# A nanobody interface with a bacterial zinc-transporting ATPase

Target, a bacterial zinc-transporting ATPase: MTLRMFFCCLLFSGAVLAQQQSPEPPSRQAPEPALAPQPVVLRTDTIAVAGRCKHCKKRIEQTLRELEGVSQAEWDVASKRLVVTYDPERLNRRTIQERLAAVGHDTEEIPAPDDAYAKLPKCCRYRPQ

Starting nanobody binder, numbered sequentially along the chain: QVQLQESGGGLVQAGGSLRLSCVASGRTLEYSVAVWFRQAPGKERKFVAAIARRGTRYAESVKGRFTISRDNAKNTVHLQMNSLKPEDTAVYYCHSLRIITLESYWGKGTQVTVSS

Predicted structure:
């Protein structure tokens, strides 16, 4: 997977692909580099997040919409699944879960601290007494 | 039906160590948040440690001394308790919460007694 990306192309073609249209006498451009990868490729993940009601849905979705790099977030009350679309250059699956855990919601990889969970409104508490 | 069984409790002198185990049957713990709680006589049950698929949490009173871990092959969660103190004396309970259903299960508890 990752292998394909730096493939080879880098290894072999350095000089070749672009024709020598810029020979060079006045060119171009050759070697000077704009090596920054610019395109934003968004990622969509599905993450299990504990919660029981529409107030939980509102909290989960609003928490994520505050994050830089999250473009969509929807948590389904019945399935307990968050579908989140985000820029992987800005944050990752772990950071998303840590942020939800910090506001009291257990996630599939990261549990909520007990004190954060205890601050949830009573109607949102799902752990047994 | 999920059943949780704790083991590994006992009597130990202050400064000693114990390793608790919680074995689940009926469903894997891998997709659950597993939590150790403890309850001293006459006190409310208190959070000790939690583990989800990757992350862990600890009560401040045990941080640095206790370690929670999971062995998915044996469907078991462990609590390694080091540098035990008399105030760690309690019945320790294993609890499991399945996130996608909110189903929760408790073990029967195992007694830990730390003598000074």
């Amino acid at each position: 997977m990752t292998l394909r990306m730096f493939f080879c192309c880098l290894l072999f073609s350095g000089a070749v692909l672009a024709q020598q249209q810029s020979p060079e006498p006045p060119s171009r451009q050759a070697p000077e580099p704009a090596l920054a990868p610019q395109p934003v490729v968004l990622r969509t993940d599905t993450i299990a997040v504990a919660g029981r009601c529409k107030h939980c849905k509102k909290r989960i979705e609003q928490t994520l919409r505050e994050l830089e790099g999250v473009s969509q977030a929807e948590w389904d009350v019945a399935s307990k699944r968050l579908v989140v679309t985000y820029d992987p250059e800005r944050l990752n699956r772990r950071t998303i879960q840590e942020r939800l855990a910090a506001v009291g919601h257990d996630t599939e990889e990261i549990p909520a601290p007990d004190d954060a969970y205890a601050k949830l409104p009573k109607c949102c508490r799902y752990r047994p007494q | 039906q999920v059943q949780l069984q704790e083991s590994g409790g006992g009597l130990v002198q202050a400064g000693g160590s114990l390793r608790l185990s919680c074995v689940a049957s009926g469903r894997t713990l891998e997709y659950s948040v597993a939590v150790w709680f403890r309850q001293a006589p006459g006190k409310e049950r208190k959070f000790v440690a939690a583990i989800a698929r990757r992350g862990t949490r600890y009560a401040e009173s045990v941080k640095g001394r206790f370690t929670i871990s999971r062995d998915n092959a044996k469907n078991t969660v462990h609590l390694q308790m080091n540098s035990l103190k008399p105030e760690d004396t309690a019945v320790y309970y294993c609890h499991s919460l399945r996130i996608i259903t909110l189903e929760s299960y408790w073990g029967k508890g195992t007694q830990v007694t730390v003598s000074s």

All structures and binding outcomes described here were predicted by computation, and none was measured in an assay.

## The CDR2 edge

G55S with T56L likely made the nanobody a much looser binder than the starting design, which remained the baseline. Ser55 kept the backbone hydrogen bond to target Glu109 and added contact with Ile110, while Leu56 lost threonine's faint contact with target Pro111. Nearby, binder Arg53 lost its salt bridge to target Glu109, suggesting that the pair disturbed CDR2.

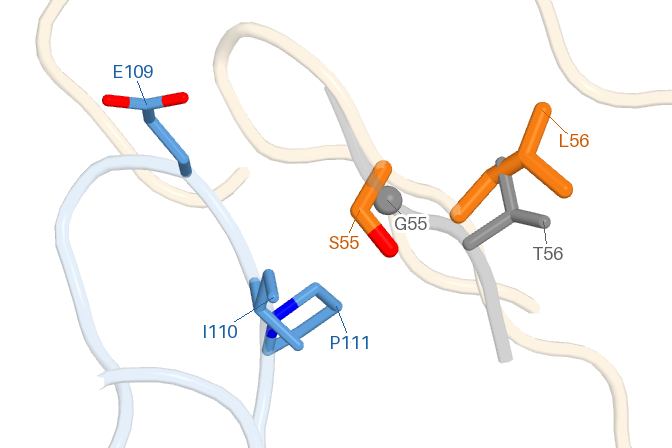
G55S and T56L beside target Glu109, Ile110 and Pro111, with old side chains gray, new ones orange and target residues blue. Dashes in these pictures mark polar contacts in a single prediction; the description keeps to bonds found in a majority of the models.

With T56S and R57N, predicted affinity for the target increased. Ser56 grazed target Pro111 as threonine had. Asn57 preserved arginine's hydrogen bond to the target Pro111 backbone and its contact with Pro113, but no longer lay against Pro111 or Ala112. A shorter side chain may form that bond at a lower entropic cost, although neither swap was isolated. Both entered the baseline.

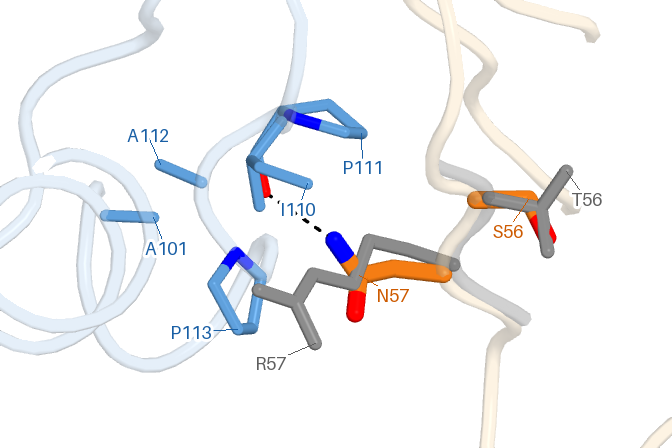
R57N and T56S near target Ile110, Pro111, Ala112 and Pro113.

G55Y with I100S left the binder predicted to stick about as tightly as before, and neither swap was kept. Tyr55 retained the backbone bond and lay against target Arg94, Glu109 and Ile110. In CDR3, Ser100 lost isoleucine's marginal contacts with target Ala48 and Arg81. The two effects may have been small or may have cancelled.

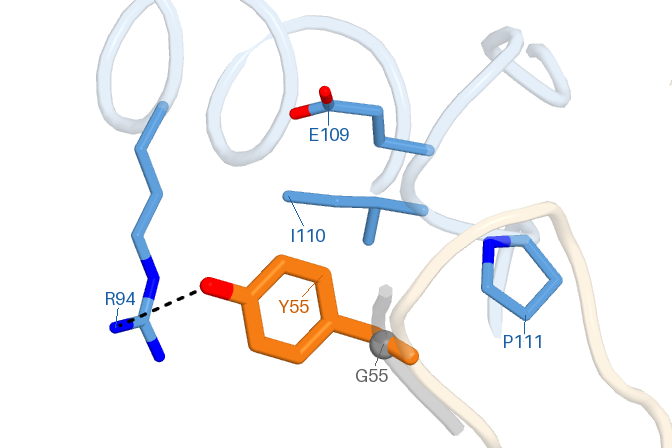
G55Y beside target Arg94, Glu109 and Ile110.

## The target's C-terminal loops

V33A with T101S was likely a large setback, and the baseline stood. Binder Val33 had rested on target Asp106, whereas Thr101 had no consistent partner. The variant could not be placed reliably on the target. Lost packing at position 33 was a plausible cause, but an effect of Ser101 on loop shape could not be excluded.

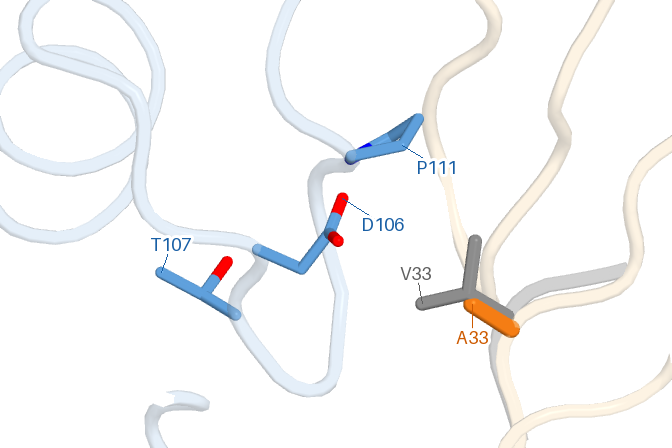
V33A near target Asp106, Thr107 and Pro111.

When R53N and I99P were introduced, the target was predicted to find the binder a far looser partner. Asn53 lost arginine's salt bridges to target Glu108 and Glu109 and its backbone bond to Glu108. Binder Ile99 had nestled among target Ala48, Val49, Ala50, Thr107 and Glu108, of which proline reached only Ala50. Charge pairing and nonpolar packing thus suffered together, and both swaps were dropped.

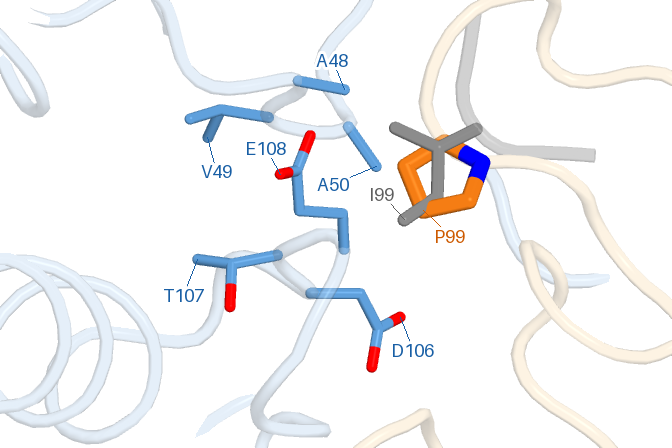
I99P among target Ala48 to Ala50 and Asp106 to Glu108.

In the variant carrying L97A and S104K, the modelled interaction was greatly weakened, so the baseline was retained. Binder Leu97 had leaned on target Tyr126, and Ser104 had skimmed target Pro128. No dependable bound arrangement emerged. Alanine may have left a gap beside the aromatic ring, but lysine's share of the loss was unknown.

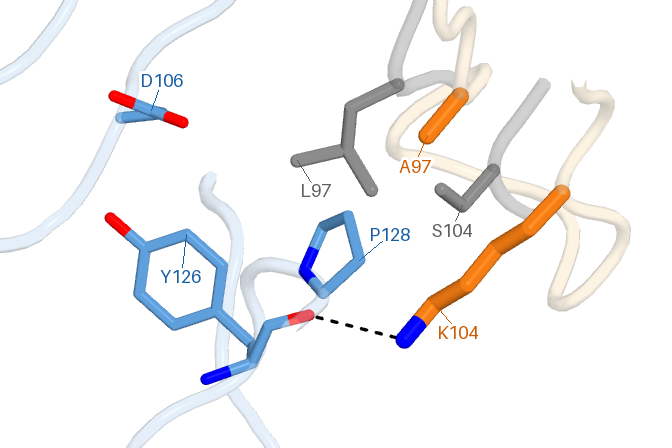
L97A and S104K near target Asp106, Tyr126 and Pro128.

H95Q with S104D likely made the binder looser than the baseline and was set aside. Gln95 only brushed target Pro128, where histidine had packed, while Asp104 made fuller contact with it than serine had. The exchange may have been unequal because a carboxylate suits proline's nonpolar ring less well than an aromatic face does.

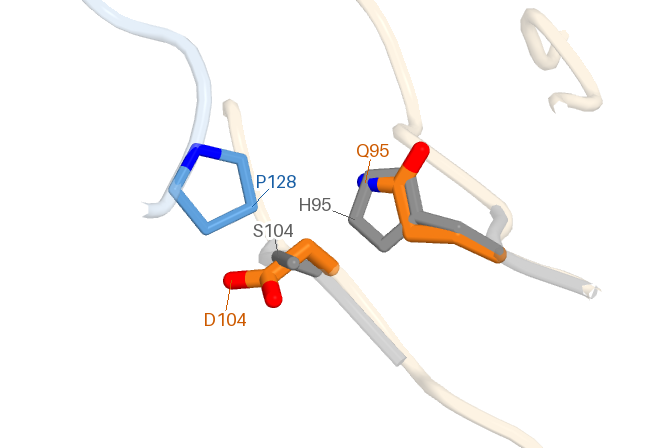
H95Q and S104D around target Pro128.

With I100L and S104H, affinity was predicted to increase. Leu100 settled against target Ala48, Lys80 and Arg81, which isoleucine had only grazed. His104 replaced serine's slight contact with a hydrogen bond to the target Tyr126 backbone and packing against Arg127 and Pro128. Binder Tyr31 also gained contact with target Ala48 and Glu108. A closer fit at either site could explain the gain, and both swaps joined the baseline.

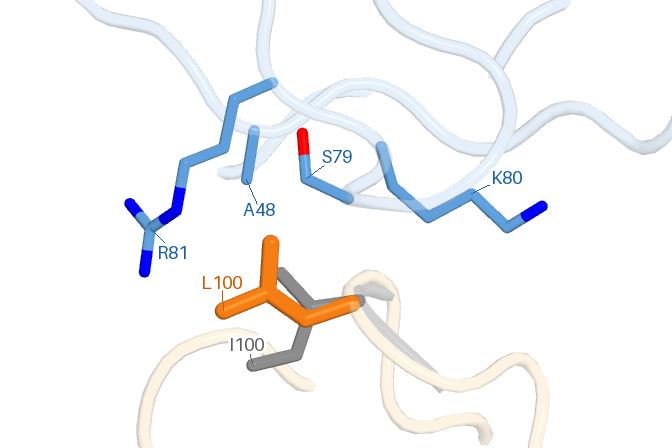
I100L beside target Ala48, Ser79, Lys80 and Arg81.

## The surface around target Ala48 and Glu108

Y31F with I99Q was expected to make the binder stick far less tightly, and the pair was discarded. The variant had no trustworthy placement, so its contacts were unknown. Binder Tyr31 had met target Ala48 and Glu108, and Ile99 had covered both along with their neighbors. A polar amide probably suited that largely nonpolar patch poorly, though the missing hydroxyl may have contributed.

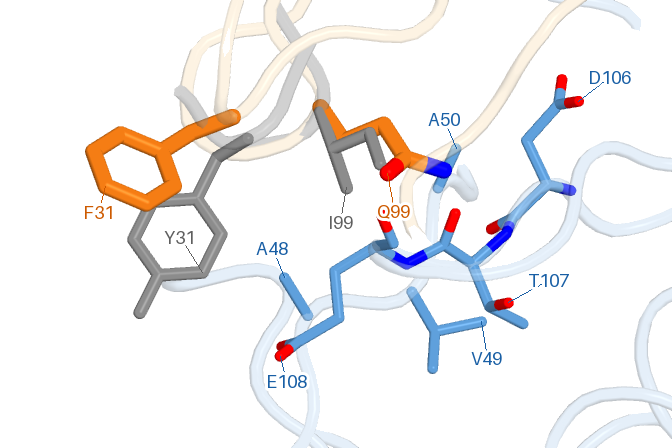
I99Q and Y31F, overlaid on the baseline pose, near target Ala48 to Ala50 and Asp106 to Glu108.

Y31F with T101A was likely a setback and was not adopted. Phe31 no longer held steady contact with target Ala48 or Glu108, and Ala101 lost threonine's light touch on target Lys80. Binder His104 also stopped packing against target Pro128. These scattered losses suggested a shift in the loops, which either swap could have caused.

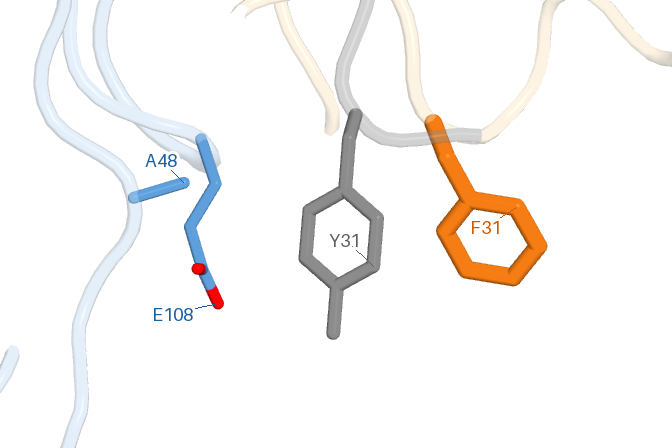
Y31F beside target Ala48 and Glu108.

With I51Y and R53Y built in, the binder was computed to be a much looser partner, and the baseline stayed. No convincing complex was obtained. Binder Ile51 had scarcely reached target Pro111, but Arg53 had paired with target Glu108 and Glu109. Tyrosine cannot form those salt bridges, and two aromatic rings may also have crowded CDR2.

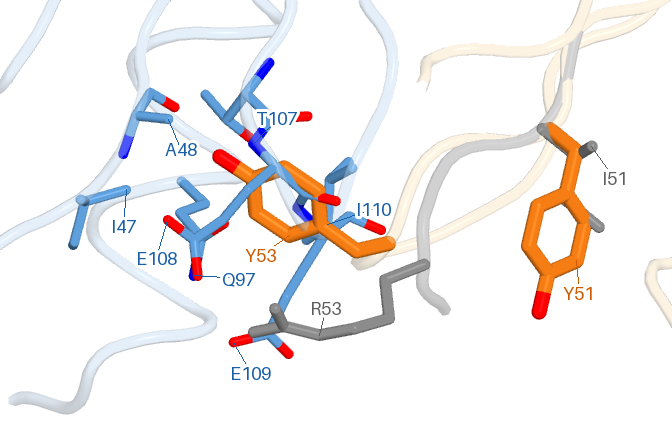
R53Y and I51Y, overlaid on the baseline pose, near target Glu108, Glu109 and Ile110.

In the I99M and L100R variant, the predicted interaction was weakened. Met99 kept most of isoleucine's contacts, exchanging target Glu108 for Asp106. Arg100 lost leucine's packing and brought a positive charge close to target Arg81, making repulsion a plausible contributor. Binder Tyr31 also lost both its contacts, and Leu102 parted from target Arg52. Neither swap was carried forward.

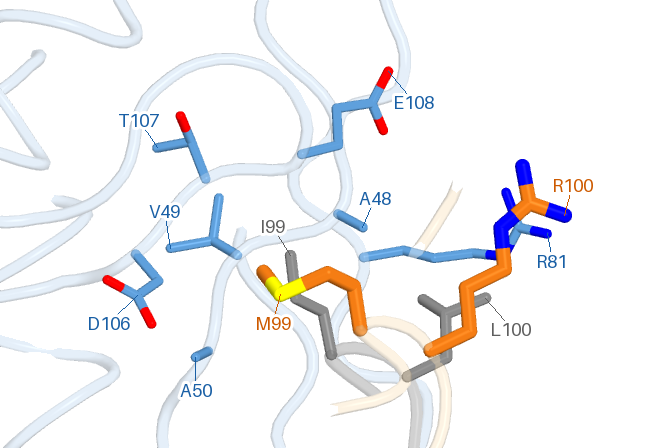
I99M and L100R near target Ala48, Arg81, Asp106 and Glu108.

## The CDR2 and CDR3 flanks

Y31F with G55E likely made the binder neither tighter nor looser, leaving the baseline unchanged. This time Phe31 kept tyrosine's contacts with target Ala48 and Glu108, so the hydroxyl appeared dispensable for them. Glu55 preserved the backbone bond and added a salt bridge to target Arg94 and contact with Ile110. Binder Asn57, however, lost contact with target Pro113, perhaps offsetting those additions.

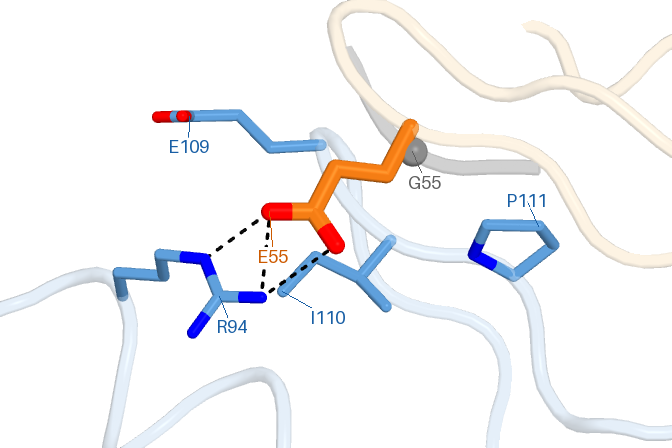
G55E beside target Arg94, Glu109 and Ile110.

With G55E and L102Y, computed affinity decreased, and the pair was dropped. Glu55 made the same contacts as in the preceding variant, which pointed toward position 102. Tyr102 hydrogen-bonded to target Arg52 and still met Lys80 and Tyr126, but lost leucine's contact with target Ala50. Binder Ile99 gained target Asp106, whereas Tyr31 lost both partners and His104 lost target Arg127. The larger ring may have displaced its neighbors.

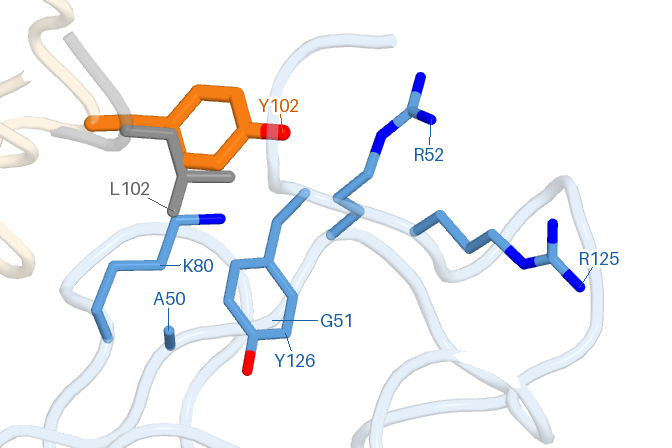
L102Y among target Ala50, Arg52, Lys80 and Tyr126.

I51K with N57M was predicted to make the binder stick less tightly, and neither was retained. Lys51 lost isoleucine's faint contact with target Pro111. Met57 lay against target Pro111 and Pro113 but could not supply the hydrogen bonds that Asn57 made, in this baseline, to the target backbone at Pro111 and Ala112. Packing may have been a poor substitute, although lysine could also have unsettled the loop.

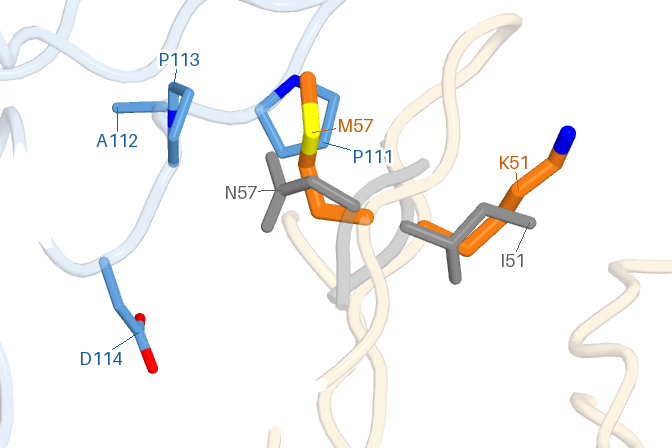
N57M and I51K near target Pro111, Ala112, Pro113 and Asp114.

G55R with I99P was likely a large setback and was not kept. Arg55 retained the backbone bond, formed a salt bridge with target Glu98 and touched Ile110. Pro99 again reached only target Ala50. Binder Tyr31, Phe37 and Asn57 lost contact with target Ala48, Pro128 and Pro113, respectively. Both variants containing Pro99 fared much worse, which implicated the proline without isolating it.

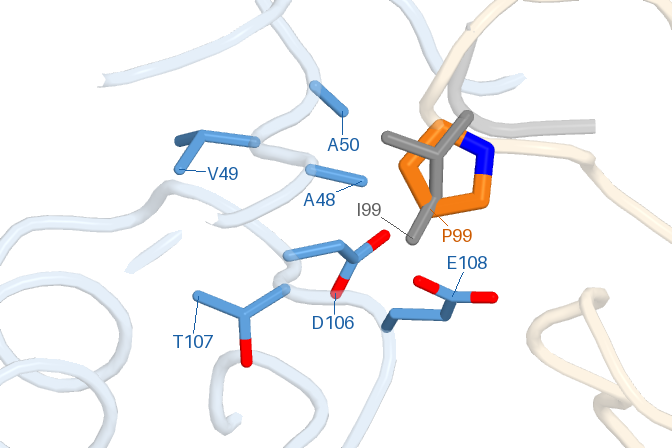
I99P beside target Ala48, Val49, Ala50, Thr107 and Glu108.

## The interface as a whole

The best design carried T56S, R57N, I100L and S104H, and was predicted to bind more tightly than the starting nanobody.

Final sequence: QVQLQESGGGLVQAGGSLRLSCVASGRTLEYSVAVWFRQAPGKERKFVAAIARRGSNYAESVKGRFTISRDNAKNTVHLQMNSLKPEDTAVYYCHSLRILTLEHYWGKGTQVTVSS

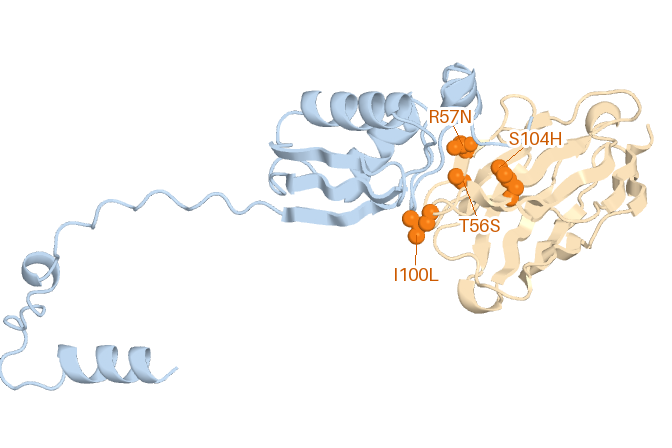
The final complex, with the target pale blue, the binder pale orange and the side chains changed by T56S, R57N, I100L and S104H as orange spheres.

In CDR2, the predictions favored positive charge and hydrogen bonds to the target backbone. Binder Arg53 and Arg54 formed salt bridges with the target's acidic Glu108–Glu109 segment, and positions 53 to 55 bonded to it through their own backbone. A compact donor, Asn57, accompanied by Ser56, served the target backbone at Pro111 and Ala112. Position 55 accepted tyrosine or glutamate in some pairings, without net benefit.

In CDR3, the predictions favored branched nonpolar side chains: Ile99 on the target's Ala48–Ala50 patch, Leu100 against target Lys80 and Arg81, and Leu97 and Leu102 at target Tyr126. Binder rings from Phe37, His95, His104 and Trp106 surrounded target Pro128. In CDR1, Val33 covered target Asp106, and an aromatic residue at 31 met target Ala48 and Glu108.

The predictions disfavored variants that removed binder Arg53, shortened Val33 or Leu97, put proline or glutamine at 99, placed positive charge at 100, enlarged Leu102 or lost the donor at 57. Because every swap came in a pair, these preferences for individual positions remained inferences.